# Swapping side chains on a minibinder for an AraC family regulator

The surface this binder covers spans nonpolar strand residues and neighbouring helices dotted with acidic side chains. It belongs to an AraC family transcriptional regulator from Bacillota, and the sequence may represent just one domain.

Target: MSKLEIKEHKKLVLKNVLVKTLDNIPIEKIDQEITKFMNELKMLKVQTFGPLVARTSGSVFHDDGTVTIDYQIMMQAHDYMQYKNVYAVKERVEYSHSVYLRYEGKPEDIHFAYSKLDLYFYEEELISDGSMLNVFLEEKEDKVTIDFFKPVVQL

The starting binder has 84 residues and three helices: MKKKKKRKLFKKLMEALNKLLKKVMKKDPNRFRFFIVAVFIDIFVRLAAKILDSADDDDDYDDDDDELIELAFKLMEILADIFD

Backbone model:
């Protein structure tokens, strides 16, 4: 596991973005929805570039014991405008003023990245807008590389 | 003592999460289910951090903390069930 280094005042910029928004999705369905999205892009021969980006926000614990989350799946594509009737399209997406952390290591140790980020917000008295951006850079059998962007609420 | 007690509880919750993750990742090391795990961890860690932030100086362990702990263990049960 590489050393976890927090950096402030970072931003994430995506261009030519296809967005799939999943409101109030049961957390058990996230893999299915990501697989569905990626397969759709492959079938349509979308000219994608860059990494898969996910945004998590809003979670709800329901009385029946289920847990739901608001989730967005984003992918950059050179030909993104051709698919505006299938996905939401955005020329530019920006998440400024974020606390940044790169995790590179075993998949089973990724929780150390999450805890370091949330402890940093607590100790530095930063206010989160409730969201987190995961940039999935690399996934191998025993190693994952993820950039985390956690936006800080400005005054 | 109050803030140190809650930081100790946060650490215990993270240790419990660590044990669970080691167990479930052994069962299915090749699965792409990484996205579910990432979301689960995100929610779990937010619950644990909320316990830290709820210390408005009553030295008492209160019902709100008990509820947050119960939800954290409920999440752990959900994750374990997904990998069964």
């Amino acid at each position: 596991m590489s050393k976890l280094e927090i950096k402030e005042h970072k931003k994430l910029v995506l261009k030519n973005v296809l967005v799939k928004t999943l409101d109030n999705i049961p957390i058990e369905k996230i893999d299915q929805e990501i697989t569905k999205f990626m397969n759709e892009l492959k079938m349509l021969k979308v000219q994608t570039f860059g990494p898969l980006v996910a945004r998590t926000s809003g979670s709800v614990f329901h009385d029946d014991g289920t847990v739901t989350i608001d989730y967005q799946i984003m992918m950059q594509a050179h030909d993104y405008m051709q698919y505006k009737n299938v996905y939401a399209v955005k020329e530019r997406v920006e998440y400024s003023h974020s606390v940044y952390l790169r995790y590179e290591g075993k998949p089973e140790d990724i929780h150390f990245a999450y805890s370091k980020l949330d402890l940093y917000f607590y100790e530095e008295e930063l206010i989160s807008d409730g969201s987190m951006l995961n940039v999935f850079l690399e996934e191998k059998e025993d190693k994952v590389t993820i950039d985390f962007f956690k936006p800080v609420v400005q005054l | 003592m109050k803030k140190k007690k809650k930081r100790k509880l946060f650490k215990k919750l993270m240790e419990a999460l660590n044990k669970l993750l080691k167990k479930v990742m052994k069962k299915d090391p090749n699965r792409f289910r990484f996205f579910i795990v990432a979301v689960f961890i995100d929610i779990f860690v937010r619950l644990a951090a909320k316990i830290l932030d709820s210390a408005d100086d009553d030295d008492d362990y209160d019902d709100d903390d008990d509820e947050l702990i119960e939800l954290a263990f409920k999440l752990m049960e959900i994750l374990a069930d997904i990998f069964d």

All structures and outcomes here are computed, so changes in binding are predictions rather than measurements. Each variant applies its swaps to the template, the best design so far, and replaces it only by ranking better.

## F35Y and L52V

Problem: What follows from F35Y and L52V in helix 2?

Solution: The variant ranks far worse. Tyr35 keeps phenylalanine's contacts with target Ile34, Leu52 and Phe136, but its hydroxyl may suit these nonpolar neighbours poorly. The binder's shorter Val52 loses target Tyr122.

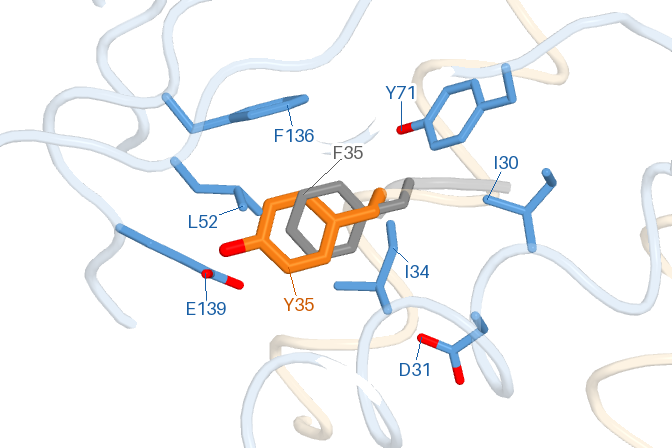
F35Y, old side chain gray and new orange, with target residues including Ile34, Leu52 and Phe136 in blue. Here and below, any dashes link polar atoms that lie close in one sampled model; the description keeps to bonds found in a majority of the models.

## D42T, V45R and L52F

Problem: How does helix 2 take D42T, V45R and L52F?

Solution: It yields a much worse ranking and no reliable pose. The template's Asp42 hydrogen-bonds to target Thr56, and its Val45 lies against target Tyr114, Ser115 and Asp118. Arginine may be too long for that space.

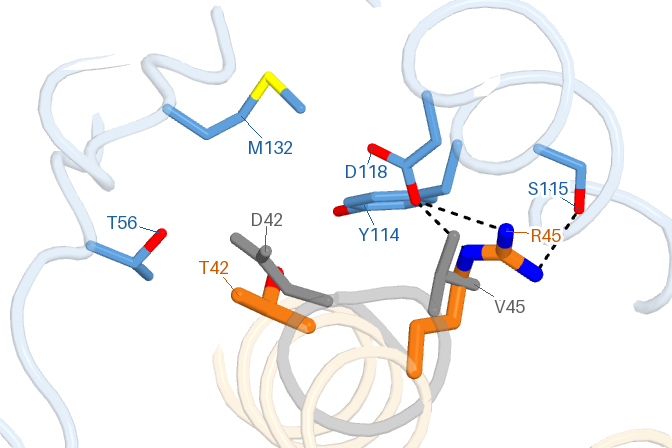
V45R and D42T with target Thr56, Tyr114 and Asp118.

## L17I, F34Y and V39A

Problem: What if L17I in helix 1 joins F34Y and V39A in helix 2?

Solution: The design ranks far worse, and the binder shifts. Ile17 loses target His111, while Tyr34 retains only target Ile110 from a broad nonpolar patch. Val39 nestles among target Ile27, Ile30, Ile69 and Tyr71, a pocket alanine probably underfills.

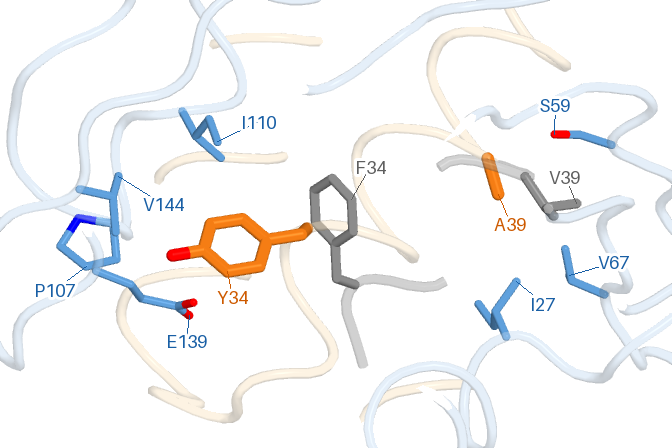
F34Y and V39A near target Ile27 and Ile110, with the old binder overlaid on the new pose.

## K22H and D42M

Problem: Where do K22H and D42M leave the design?

Solution: Ranked much worse, with its placement uncertain. Histidine probably forfeits Lys22's salt bridge to target Asp109, and methionine is a poor substitute for Asp42's hydrogen bond to target Thr56.

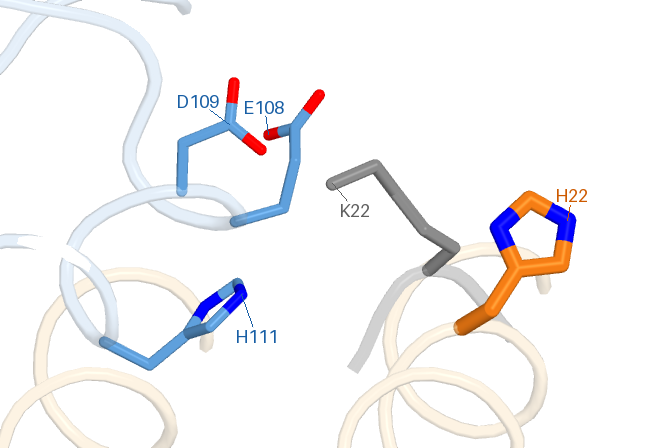
K22H, superimposed on the template's pose, beside target Glu108, Asp109 and His111.

## L21T, F32Y and L75V

Problem: How do L21T, F32Y and L75V, one per helix, fare?

Solution: Together they rank far worse. Binder position 21 trades target His111 for Glu108, Tyr32 stays against target Asp31, and Val75 keeps target Phe61 but loses Val67. Shortening both leucines may loosen the packing.

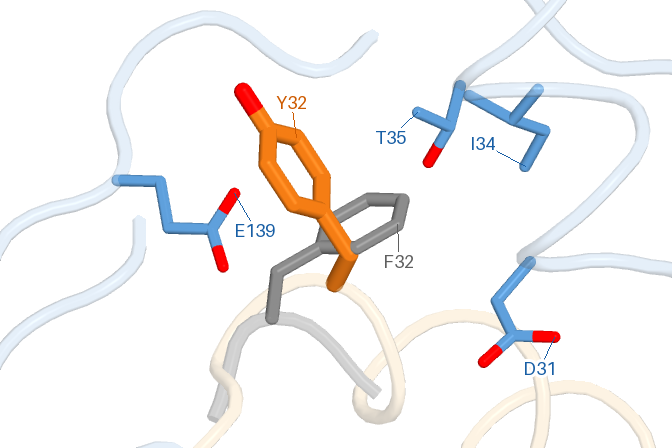
F32Y with target Asp31, Ile34 and Thr35.

## F34H, A49K and L71Y

Problem: What comes of F34H and A49K in helix 2, with L71Y in helix 3?

Solution: A much worse ranking results, and the pose moves. His34 hydrogen-bonds to target Tyr114 but gives up target Pro107, Val144 and Ile146. Binder position 49 switches from target Asp118 to Tyr122, and Tyr71 loses target Phe61. The lost nonpolar contact plausibly outweighs the new bond.

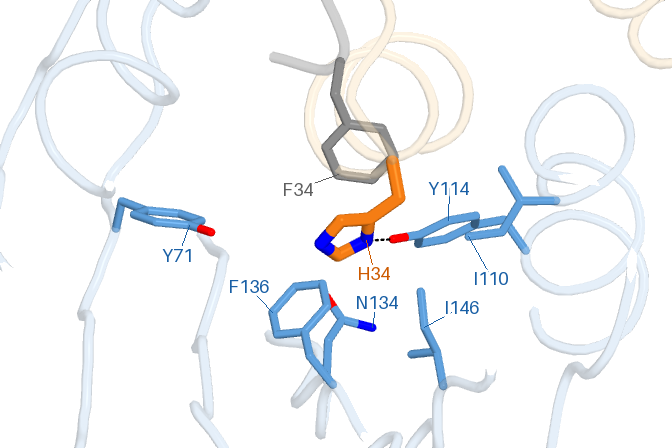
F34H near target Ile110, Tyr114 and Phe136, with the old binder overlaid on the new pose.

## R33Q and A38M

Problem: What do R33Q and A38M do in helix 2?

Solution: The variant ranks better and becomes the template. Ala38 offers a backbone hydrogen bond to target Tyr114, whereas Met38 reaches target Ile110, Asn134, Phe136 and Ile146. Its flexible side chain seems to fill spare nonpolar space, although binder Phe34 loses target Phe136. Gln33, like arginine, only grazes target Asp31, but neither swap is tested alone.

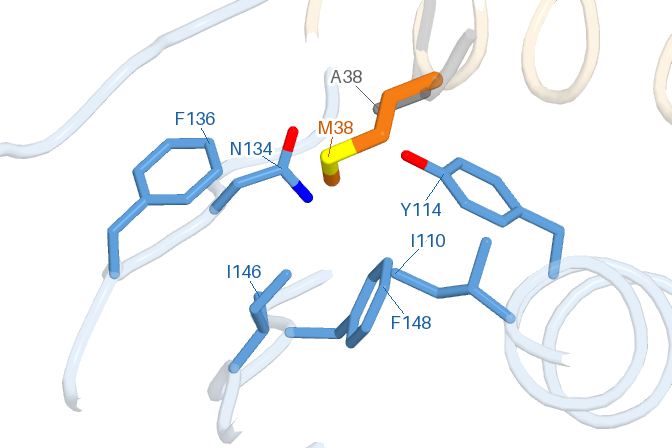
A38M among target Ile110, Asn134, Phe136 and Ile146.

## R7I and I43K

Problem: How does this template respond to R7I in helix 1 and I43K in helix 2?

Solution: The pair ranks far worse and displaces the binder. Ile7 cannot keep arginine's salt bridge to target Glu123. Lys43 hydrogen-bonds to target Ser59 but loses target Ile69, and its charge may be unwelcome beside target Phe61.

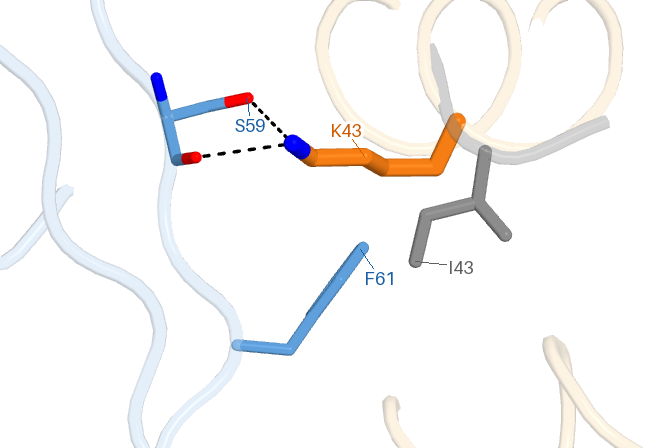
I43K near target Ser59 and Phe61, with the old binder overlaid on the new pose.

## M14F, D42E and K74I

Problem: What happens with M14F, D42E and K74I, one in each helix?

Solution: This combination ranks much worse and finds no dependable pose. In the template, Met14 brushes target Ser115, Asp42 bonds to target Thr56, and Lys74 rests on target Gly65. These contacts do not reveal the cause.

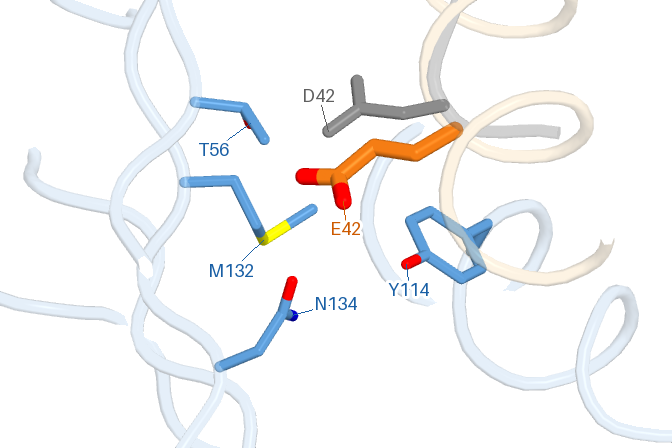
D42E, superimposed on the template's pose, with target Thr56, Tyr114 and Met132.

## V45I and I78Y

Problem: What does extra bulk from V45I in helix 2 and I78Y in helix 3 bring?

Solution: A far worse ranking. Ile45 adds target His111 to valine's contacts. Where isoleucine hardly reaches the target, Tyr78 meets target Ile27, Thr66 and Val67 and hydrogen-bonds to target Glu28. Binder Leu75 loses target Val67, but the contacts leave so large a drop unexplained.

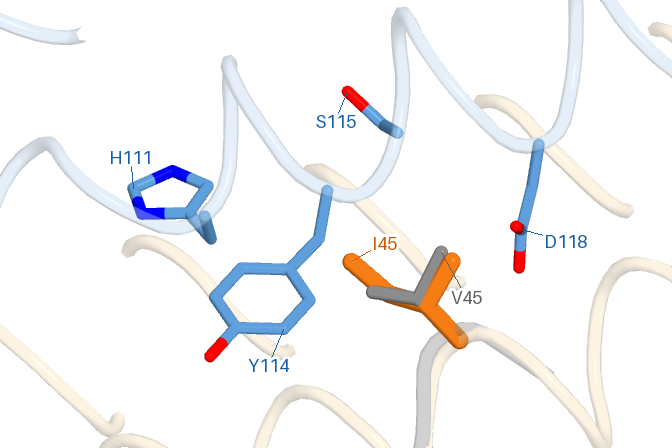
V45I with target His111, Tyr114, Ser115 and Asp118.

## L17A, Q33L and A49E

Problem: How do L17A, Q33L and A49E compare with the template?

Solution: They rank much worse, leaving the pose unresolved. Ala17 probably sacrifices leucine's contact with target His111, and Glu49 may be repelled by target Asp118, which the template's alanine touches.

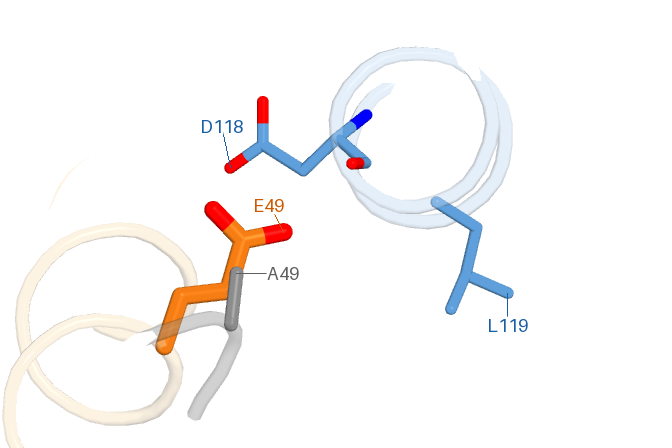
A49E, superimposed on the template's pose, beside target Asp118 and Leu119.

## N18H and I41T

Problem: What about N18H in helix 1 with I41T in helix 2?

Solution: The variant ranks far worse and cannot be placed confidently. Both original residues hold target His111, Asn18 through a hydrogen bond, and Ile41 also covers target Tyr114. Changing both may undo that grip.

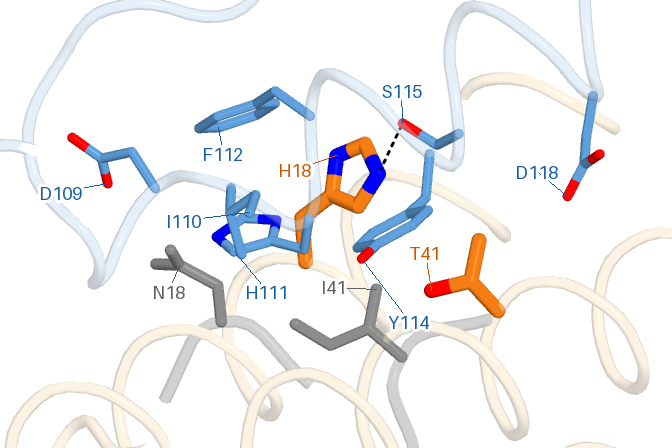
N18H and I41T around target His111 and Tyr114.

## V39M and L52V

Problem: What is the effect of V39M with L52V?

Solution: The ranking is much worse, with no trustworthy pose. Met39 may overfill valine's pocket by target Ile30 and Tyr71, while Val52 may again fall short of target Tyr122.

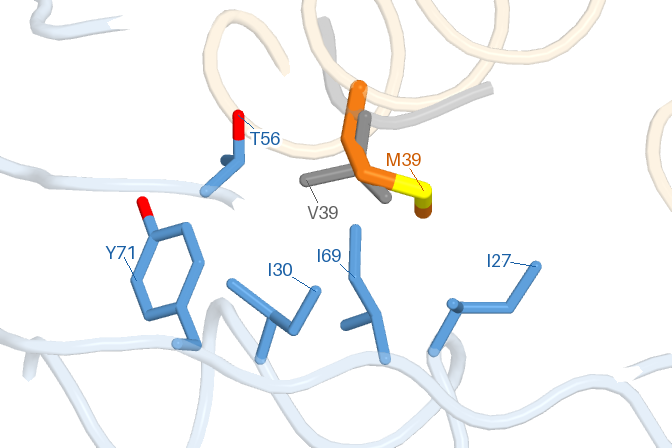
V39M, superimposed on the template's pose, among target Ile27, Ile30, Ile69 and Tyr71.

## F32Y, D42E and I78Q

Problem: How do F32Y and D42E behave alongside I78Q?

Solution: The trio ranks better and enters the template. Phe32's glancing contact with target Asp31 becomes tyrosine packing on target Asp31, Ile34 and Thr35. The longer Glu42 keeps the bond to target Thr56 and reaches target Met132. Gln78 hydrogen-bonds to the backbone of target Gly65, which isoleucine's side chain cannot do.

These gains may outweigh binder Lys22's lost salt bridge to target Asp109. F32Y and D42E also occur in poorly ranked variants, so context appears to matter.

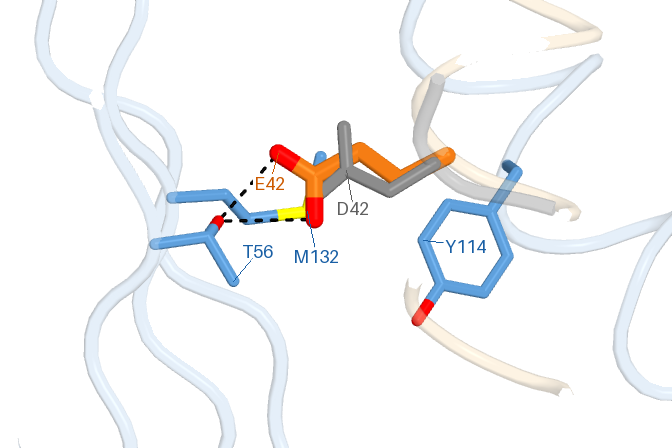
D42E with target Thr56, Tyr114 and Met132.

## K3Q, F10Y and D53A

Problem: What changes with K3Q and F10Y in helix 1, plus D53A in helix 2?

Solution: The ranking is about level, so the template stays. Gln3 gains a hydrogen bond to target Tyr122, which Ala53 still touches. Tyr10 keeps target Leu119 and bonds to target Ser115. The new bonds may merely replace bonds to water.

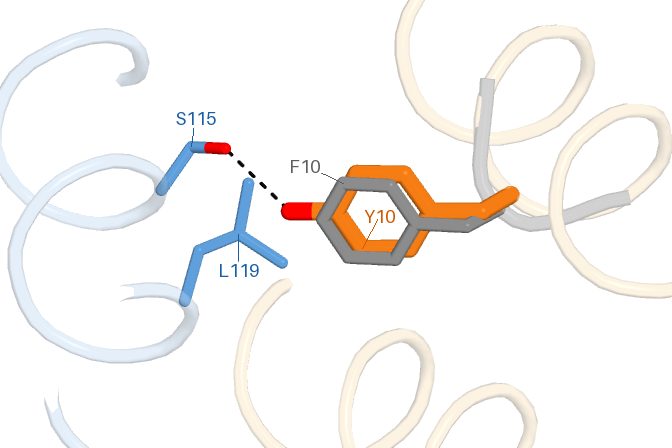
F10Y beside target Ser115 and Leu119.

## R31I, F40R and L52A

Problem: Where do R31I, F40R and L52A, all in helix 2, land?

Solution: They rank far worse, without a convincing pose. The swaps remove Arg31's salt bridge to target Glu139, put charge where Phe40 meets target Ile27, and trim the leucine against target Tyr122. Any could contribute.

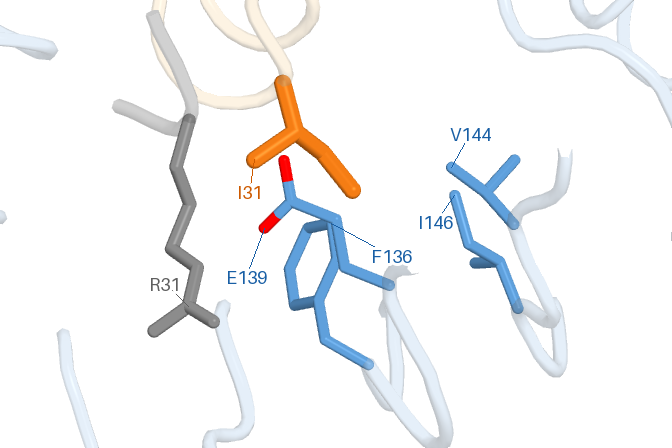
R31I with target Phe136, Glu139 and Val144.

## M14F, F40Y and D53A

Problem: What do M14F, F40Y and D53A amount to?

Solution: The rank scarcely moves, and the swaps are not kept. Phe14 adds target Phe112 to methionine's contacts, Tyr40 stays on target Ile27, and Ala53 on target Tyr122. These positions seem to tolerate such changes.

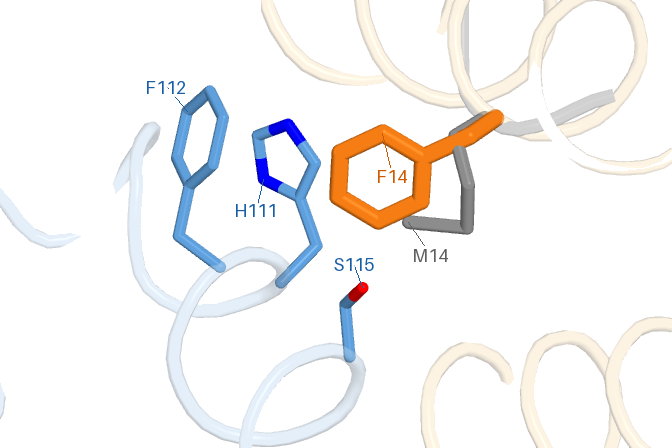
M14F with target His111, Phe112 and Ser115.

## V39G and L71M

Problem: How does the design do with V39G and L71M?

Solution: It ranks much worse, and its pose is uncertain. Gly39 probably empties valine's pocket and destabilises helix 2. Met71 replaces a leucine on target Phe61, with unknown effect.

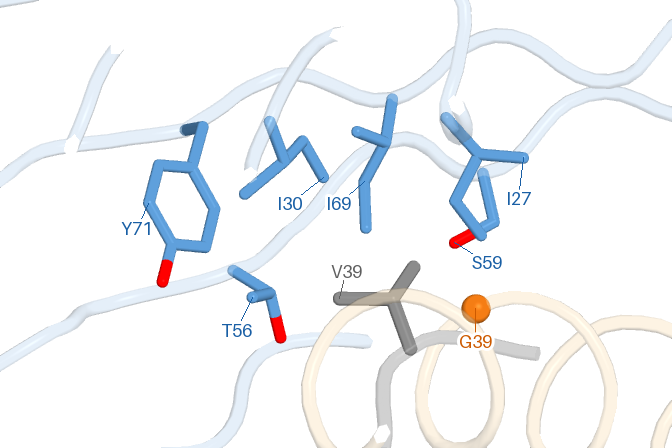
V39G among target Ile27, Ile30, Ile69 and Tyr71.

## What this target wants

The best design overall carries F32Y, R33Q, A38M, D42E and I78Q, ranks better than the start, and has a confidently predicted interface: MKKKKKRKLFKKLMEALNKLLKKVMKKDPNRYQFFIVMVFIEIFVRLAAKILDSADDDDDYDDDDDELIELAFKLMEQLADIFD

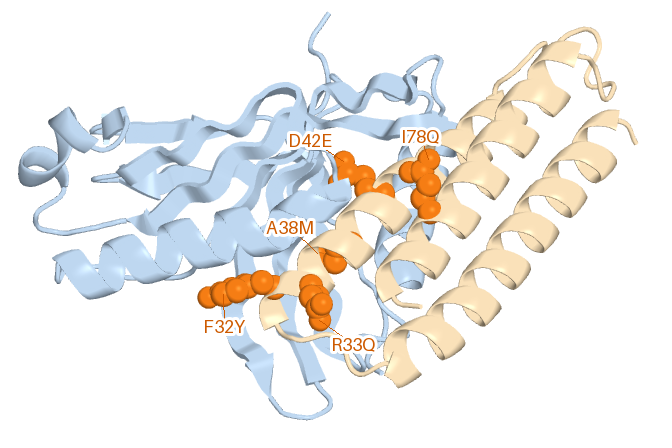
The final complex, target pale blue and binder pale orange, with changed side chains as orange spheres.

The predictions favor an interface carried by helix 2, with nonpolar side chains at binder Phe34, Phe35, Met38, Val39, Ile41, Ile43, Val45 and Leu52. Size appears important: long and flexible at 38, compact and branched at 39. They also favor an acid at 42 bonding to target Thr56, accompanied in the best design by binder Tyr32 and Gln78. On the flanks, binder Leu17, Asn18 and Leu21 hold target His111, while binder Leu71 and Leu75 cover target Phe61.

The predictions argue against more polar rings at binder positions 34 and 35, resizing 39, adding charge at 40, 43, 45 or 49, and shortening interface leucines. Because every variant combines swaps, these preferences remain inferences, and extra contacts alone do not ensure a better rank.